The target is a Fido domain-containing protein from unclassified Elusimicrobiota: MKYIYPKQIIYLHKRIIENTGGQEGLRDTRLLESAVYRPMATFGGQELYPDIFDKASALIHSLISNHPFFDGNKRTSYESMRIFLRINGYDIEAPDNQKYKFVMDIANHKLNLSDITNWIKHYSVKL

The starting binder is a nanobody, numbered sequentially along its chain: QVQLVESGGGLVQPGRSLRLSCAASGYIFSSYATAWYRQAPGKQRELVASIYTLGVTDYADSVKGRFTISRDNGKNTVYLQMNSLKPEDTAVYYCNVARGEYWGQGTQVTVSS

Every structure here is predicted, and every binding outcome is inferred from those structures, never measured.

The site is mostly helical, with a loop at target H109 to N112. From the binder's CDR2, Y52 rests against target L111, D115 and W119, T53 hydrogen-bonds to target D115, and D58 pairs with target K101. Framework residues Y37 and L47 meet target H122, while R99 in CDR3 forms a salt bridge with target D54.

The first candidate mutates the binder from S to I at position 31 and Y to F at position 52. Predicted binding is greatly reduced, and no reliable pose emerges. S31 only grazes target S114, whereas Y52 is well packed and here loses its hydroxyl. Either mutation could be responsible.

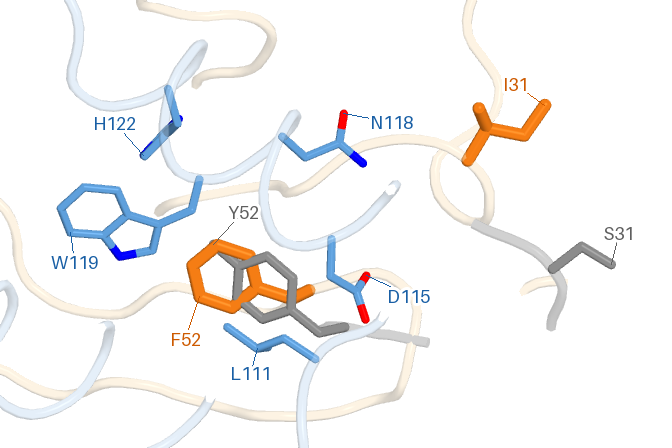
Y to F at position 52 and S to I at position 31, with old side chains gray, new ones orange, and target residues including L111, D115 and W119 blue. Here and below, any dashes link polar atoms that lie close in one sampled model; a bond that most other predictions lack is treated as absent in the text.

S to L at position 31, alone, is computed to be strongly unfavorable. Serine's faint contact with target S114 does not explain this, though a bulky hydrophobic residue may disturb CDR1.

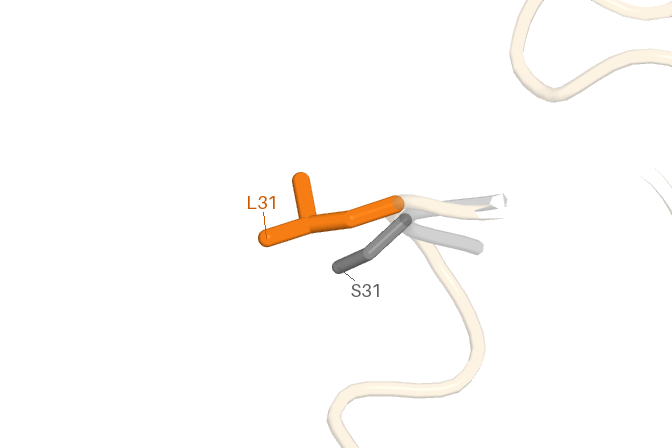
S to L at position 31, overlaid on the earlier pose.

Combining Y to N at position 52, T to I at position 57 and D to I at position 58 is expected to give a much weaker binder. T57 bonds to target K101 through its backbone, so the likelier costs are losing the ring against target L111 and the charge that pairs with K101.

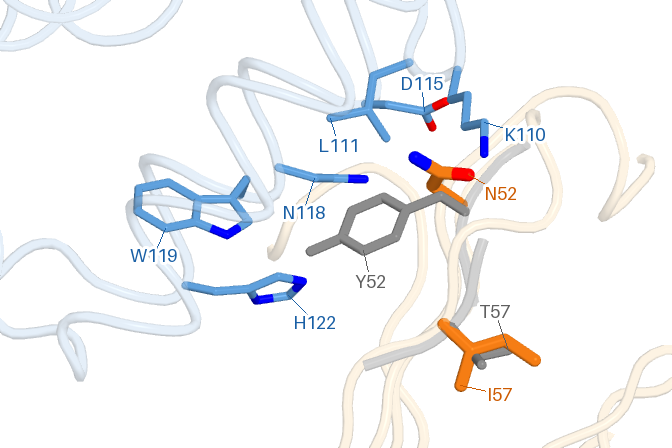
Y to N at position 52 and T to I at position 57, overlaid on the earlier pose near target K110, L111 and W119.

With D to E at position 58 and N to R at position 96, predicted binding is reduced. Glutamate keeps the charge but may fit target K101 less well, and arginine adds bulk where N96 just brushes target H122. The uncertain pose leaves both explanations open.

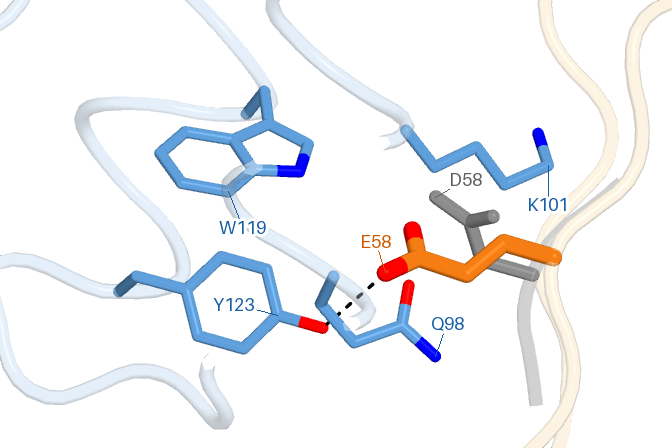
D to E at position 58, with target Q98, K101, W119 and Y123.

L to Y at position 54 is computed to be favorable. Leucine packs against target K110 alone, while tyrosine also reaches L111 and N112. The broad ring probably helps by covering more of this target loop. This candidate becomes the current lead.

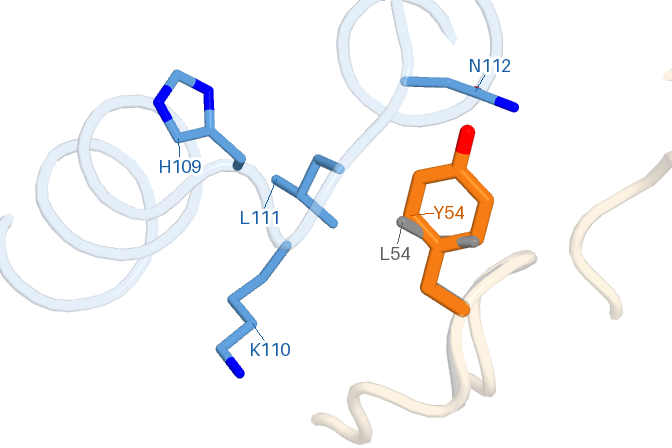
L to Y at position 54, beside target H109 to N112.

Next come S to A at position 31 and V to T at position 56, and predicted binding falls sharply. Threonine puts a hydroxyl where valine lies against target K110 and L111. S31 has no stable target contact, but its earlier sensitivity makes it a suspect too.

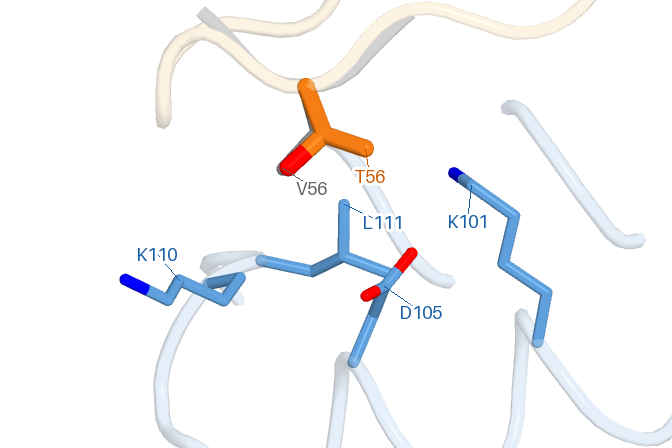
V to T at position 56, overlaid on the earlier pose near target K101, K110 and L111.

A candidate with Y to F at position 52, T to S at position 53 and Y to L at position 54 is expected to bind far more weakly. It gives up the ring that covers the target loop and trims both residues that meet target D115, so several losses may add up.

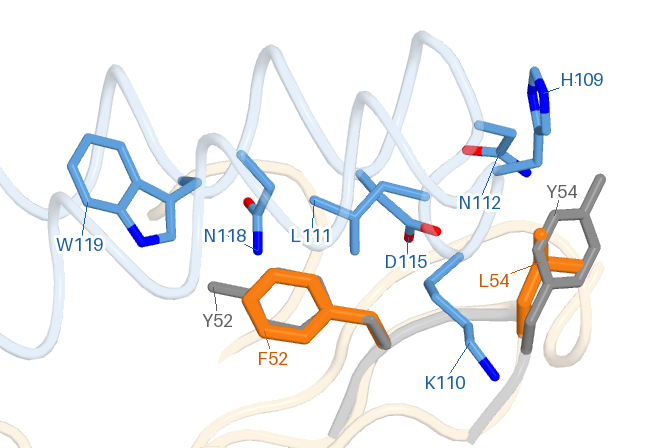
Y to F at position 52 and Y to L at position 54, with target K110, L111, N112 and D115.

Y to H at position 52 with Y to Q at position 54 is computed to be highly unfavorable. Both tyrosines lean on target L111, and smaller, more polar side chains probably cover that hydrophobic residue poorly.

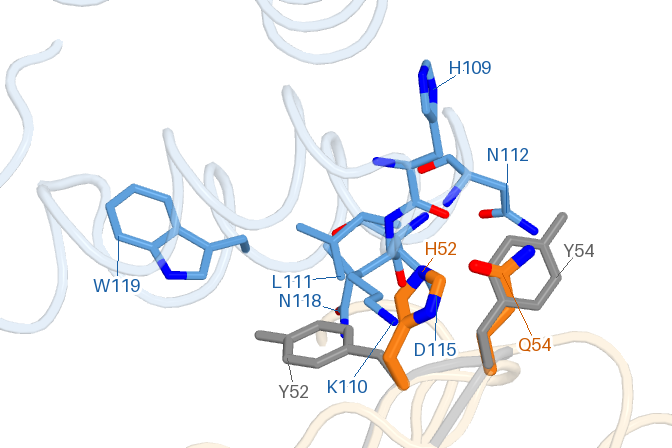
Y to H at position 52 and Y to Q at position 54, overlaid on the earlier pose near target L111, N112 and D115.

After S to E at position 50, Y to T at position 52 and A to V at position 98, predicted binding is much reduced. Besides removing a packed ring, these mutations enlarge small residues next to target H122 and N118, which may crowd the helix.

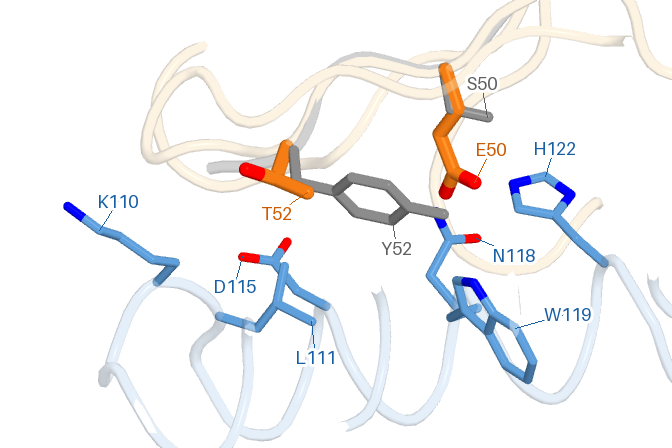
Y to T at position 52 and S to E at position 50, overlaid on the earlier pose near target D115, W119 and H122.

Mutating V to L at position 56, T to V at position 57 and D to T at position 58 yields a far weaker expected binder. Removing the charge of D58 could ease repulsion from nearby target D105, but it forfeits the salt bridge to target K101. Leucine may also fit differently against the target loop.

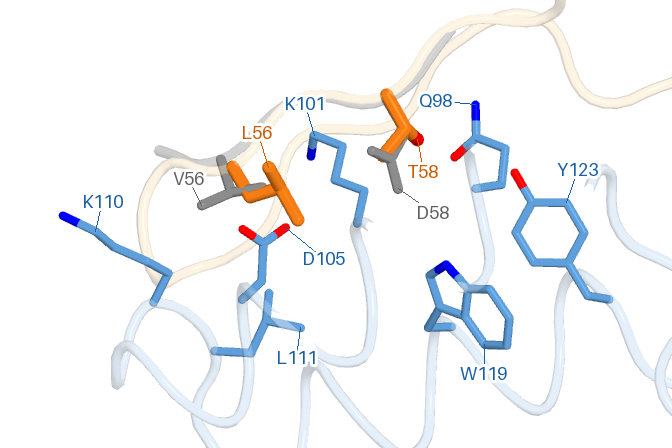
V to L at position 56 and D to T at position 58, overlaid on the earlier pose near target K101, D105 and K110.

Together, Y to I at position 52, Y to F at position 54 and A to R at position 98 are computed to be very unfavorable. Position 54 stays aromatic, but position 52 loses its flat face, and arginine needs room where alanine sits against target N118. Their separate effects are unknown.

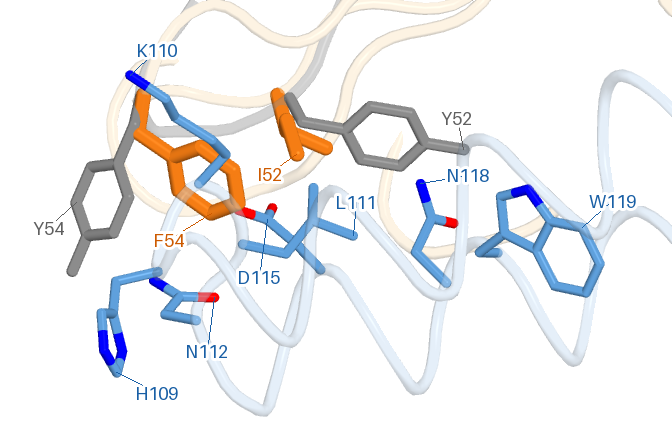
Y to F at position 54 and Y to I at position 52, overlaid on the earlier pose near target L111, D115 and W119.

Y to W at position 52 plus Y to H at position 54 greatly reduces predicted binding. Both replacements are aromatic, which suggests that ring size and shape matter around target L111. The current lead still carries only the Y54 mutation.

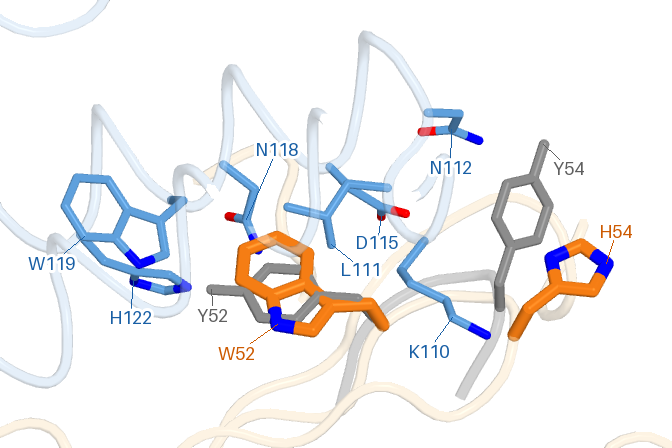
Y to W at position 52 and Y to H at position 54, overlaid on the earlier pose near target K110, L111 and W119.

Y to L at position 59 leaves predicted binding essentially unchanged. Either residue hydrogen-bonds to target Q98 through the backbone, which probably explains the tolerance. The mutation is not adopted here.

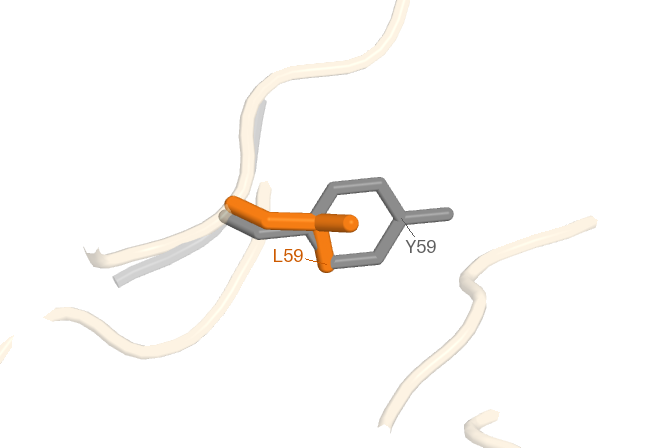
Y to L at position 59 of the binder.

With V to T at position 56 and G to R at position 100, the candidate is expected to be a stronger binder and becomes the current lead. The contacts do not explain why: T56 keeps target K110 but loses L111, binder Y52 loses target W119, and R100 finds no lasting partner. Since threonine is accepted here, the earlier loss with T56 more plausibly comes from alanine at position 31.

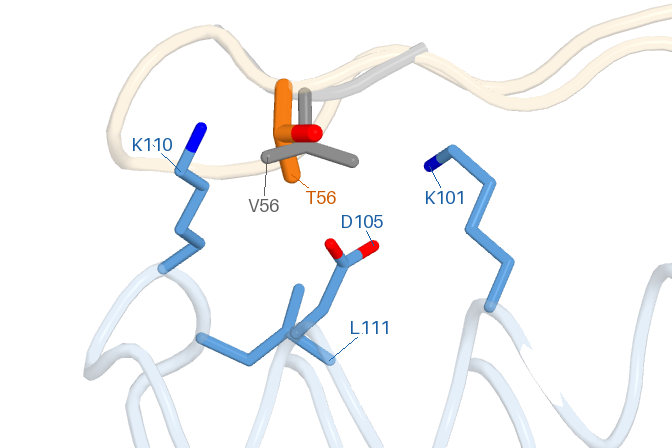
V to T at position 56, with target K101, D105, K110 and L111.

T to G at position 56 is computed to be strongly unfavorable, with no dependable pose. Glycine removes the side chain that rests on target K110 and may also loosen CDR2.

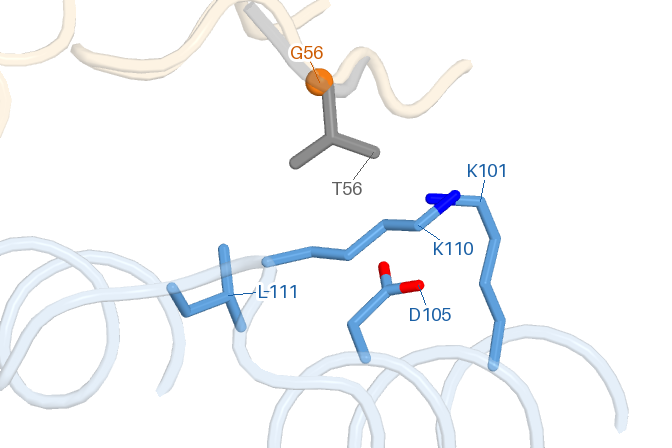
T to G at position 56, overlaid on the earlier pose near target K101 and K110.

For Y to G at position 52, predicted binding drops steeply. This isolates position 52 and supports the inference that its ring, lying against target L111 and D115, anchors CDR2.

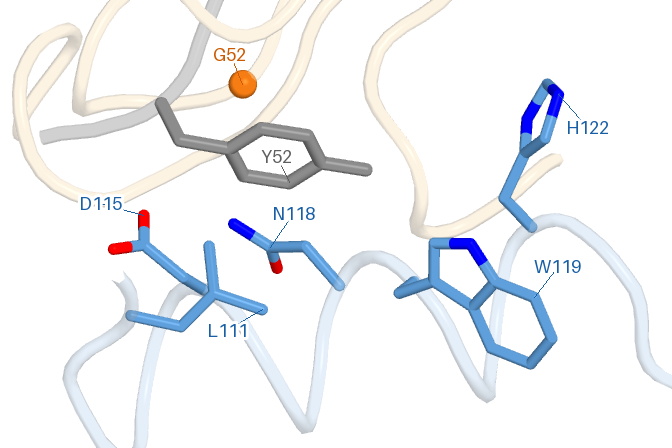
Y to G at position 52, with target L111, D115 and W119.

Another candidate combines Y to L at position 59, R to K at position 99 and E to D at position 101. Predicted binding is greatly improved, and all three are kept. Where E101 hardly meets target K121, the shorter D101 forms a salt bridge. K99 retains the bridge to target D54, while its packing moves from target S114 to T117 and its backbone hydrogen bond from K121 to N118. Elsewhere, binder A33 settles against target N118, and binder T53 gains a hydrogen bond to target N112 and packing against D115. Because L59 alone is neutral in the earlier lead, the CDR3 pair probably drives the gain, perhaps by seating the binder better along the helix.

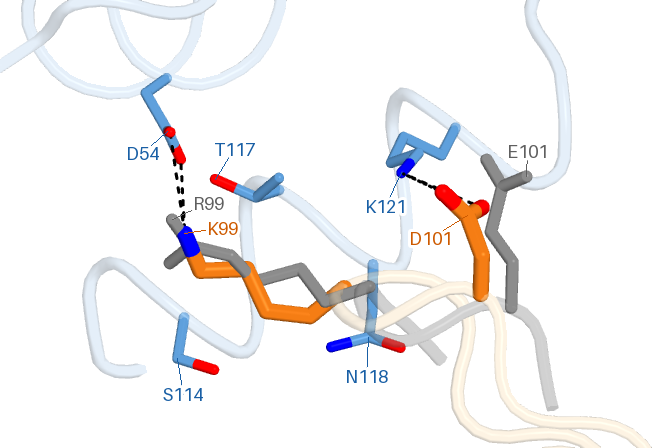
R to K at position 99 and E to D at position 101, with target D54, T117, N118 and K121.

That candidate is the best overall, carrying Y54, T56, L59, K99, R100 and D101. Its interface is confidently modelled, and its predicted binding is far better than at the start: QVQLVESGGGLVQPGRSLRLSCAASGYIFSSYATAWYRQAPGKQRELVASIYTYGTTDLADSVKGRFTISRDNGKNTVYLQMNSLKPEDTAVYYCNVAKRDYWGQGTQVTVSS

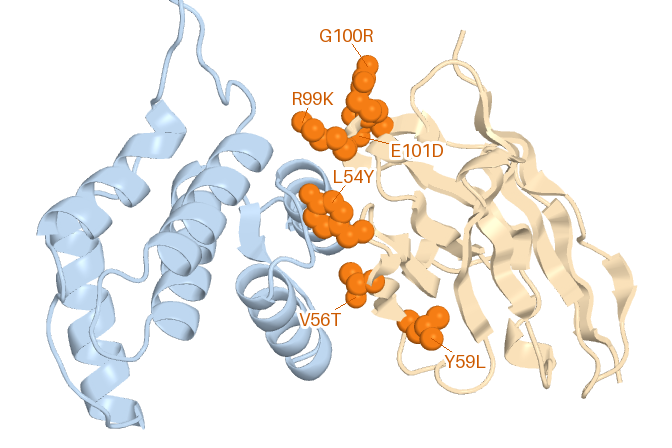
The final complex, with the target pale blue, the binder pale orange and the mutated side chains as orange spheres.

Against this target, the predictions favor tyrosines at binder positions 52 and 54 to cover L111 and its neighbors. They also favor threonine at 53 for hydrogen bonds to target N112 and D115, and a small branched residue at 56 against target K110, where the final threonine also bonds to target K101. Complementary charges flank this patch: binder D58 with target K101, binder K99 with target D54, and binder D101 with target K121. Binder Y37 and L47 cover target H122, though neither is varied, and position 59 accepts tyrosine or leucine.

The clearest things to avoid are glycine at 52 or 56 and leucine at 31. Combined mutations also argue, less directly, for keeping S31, Y52 and D58 as they are and leaving positions 50 and 98 small.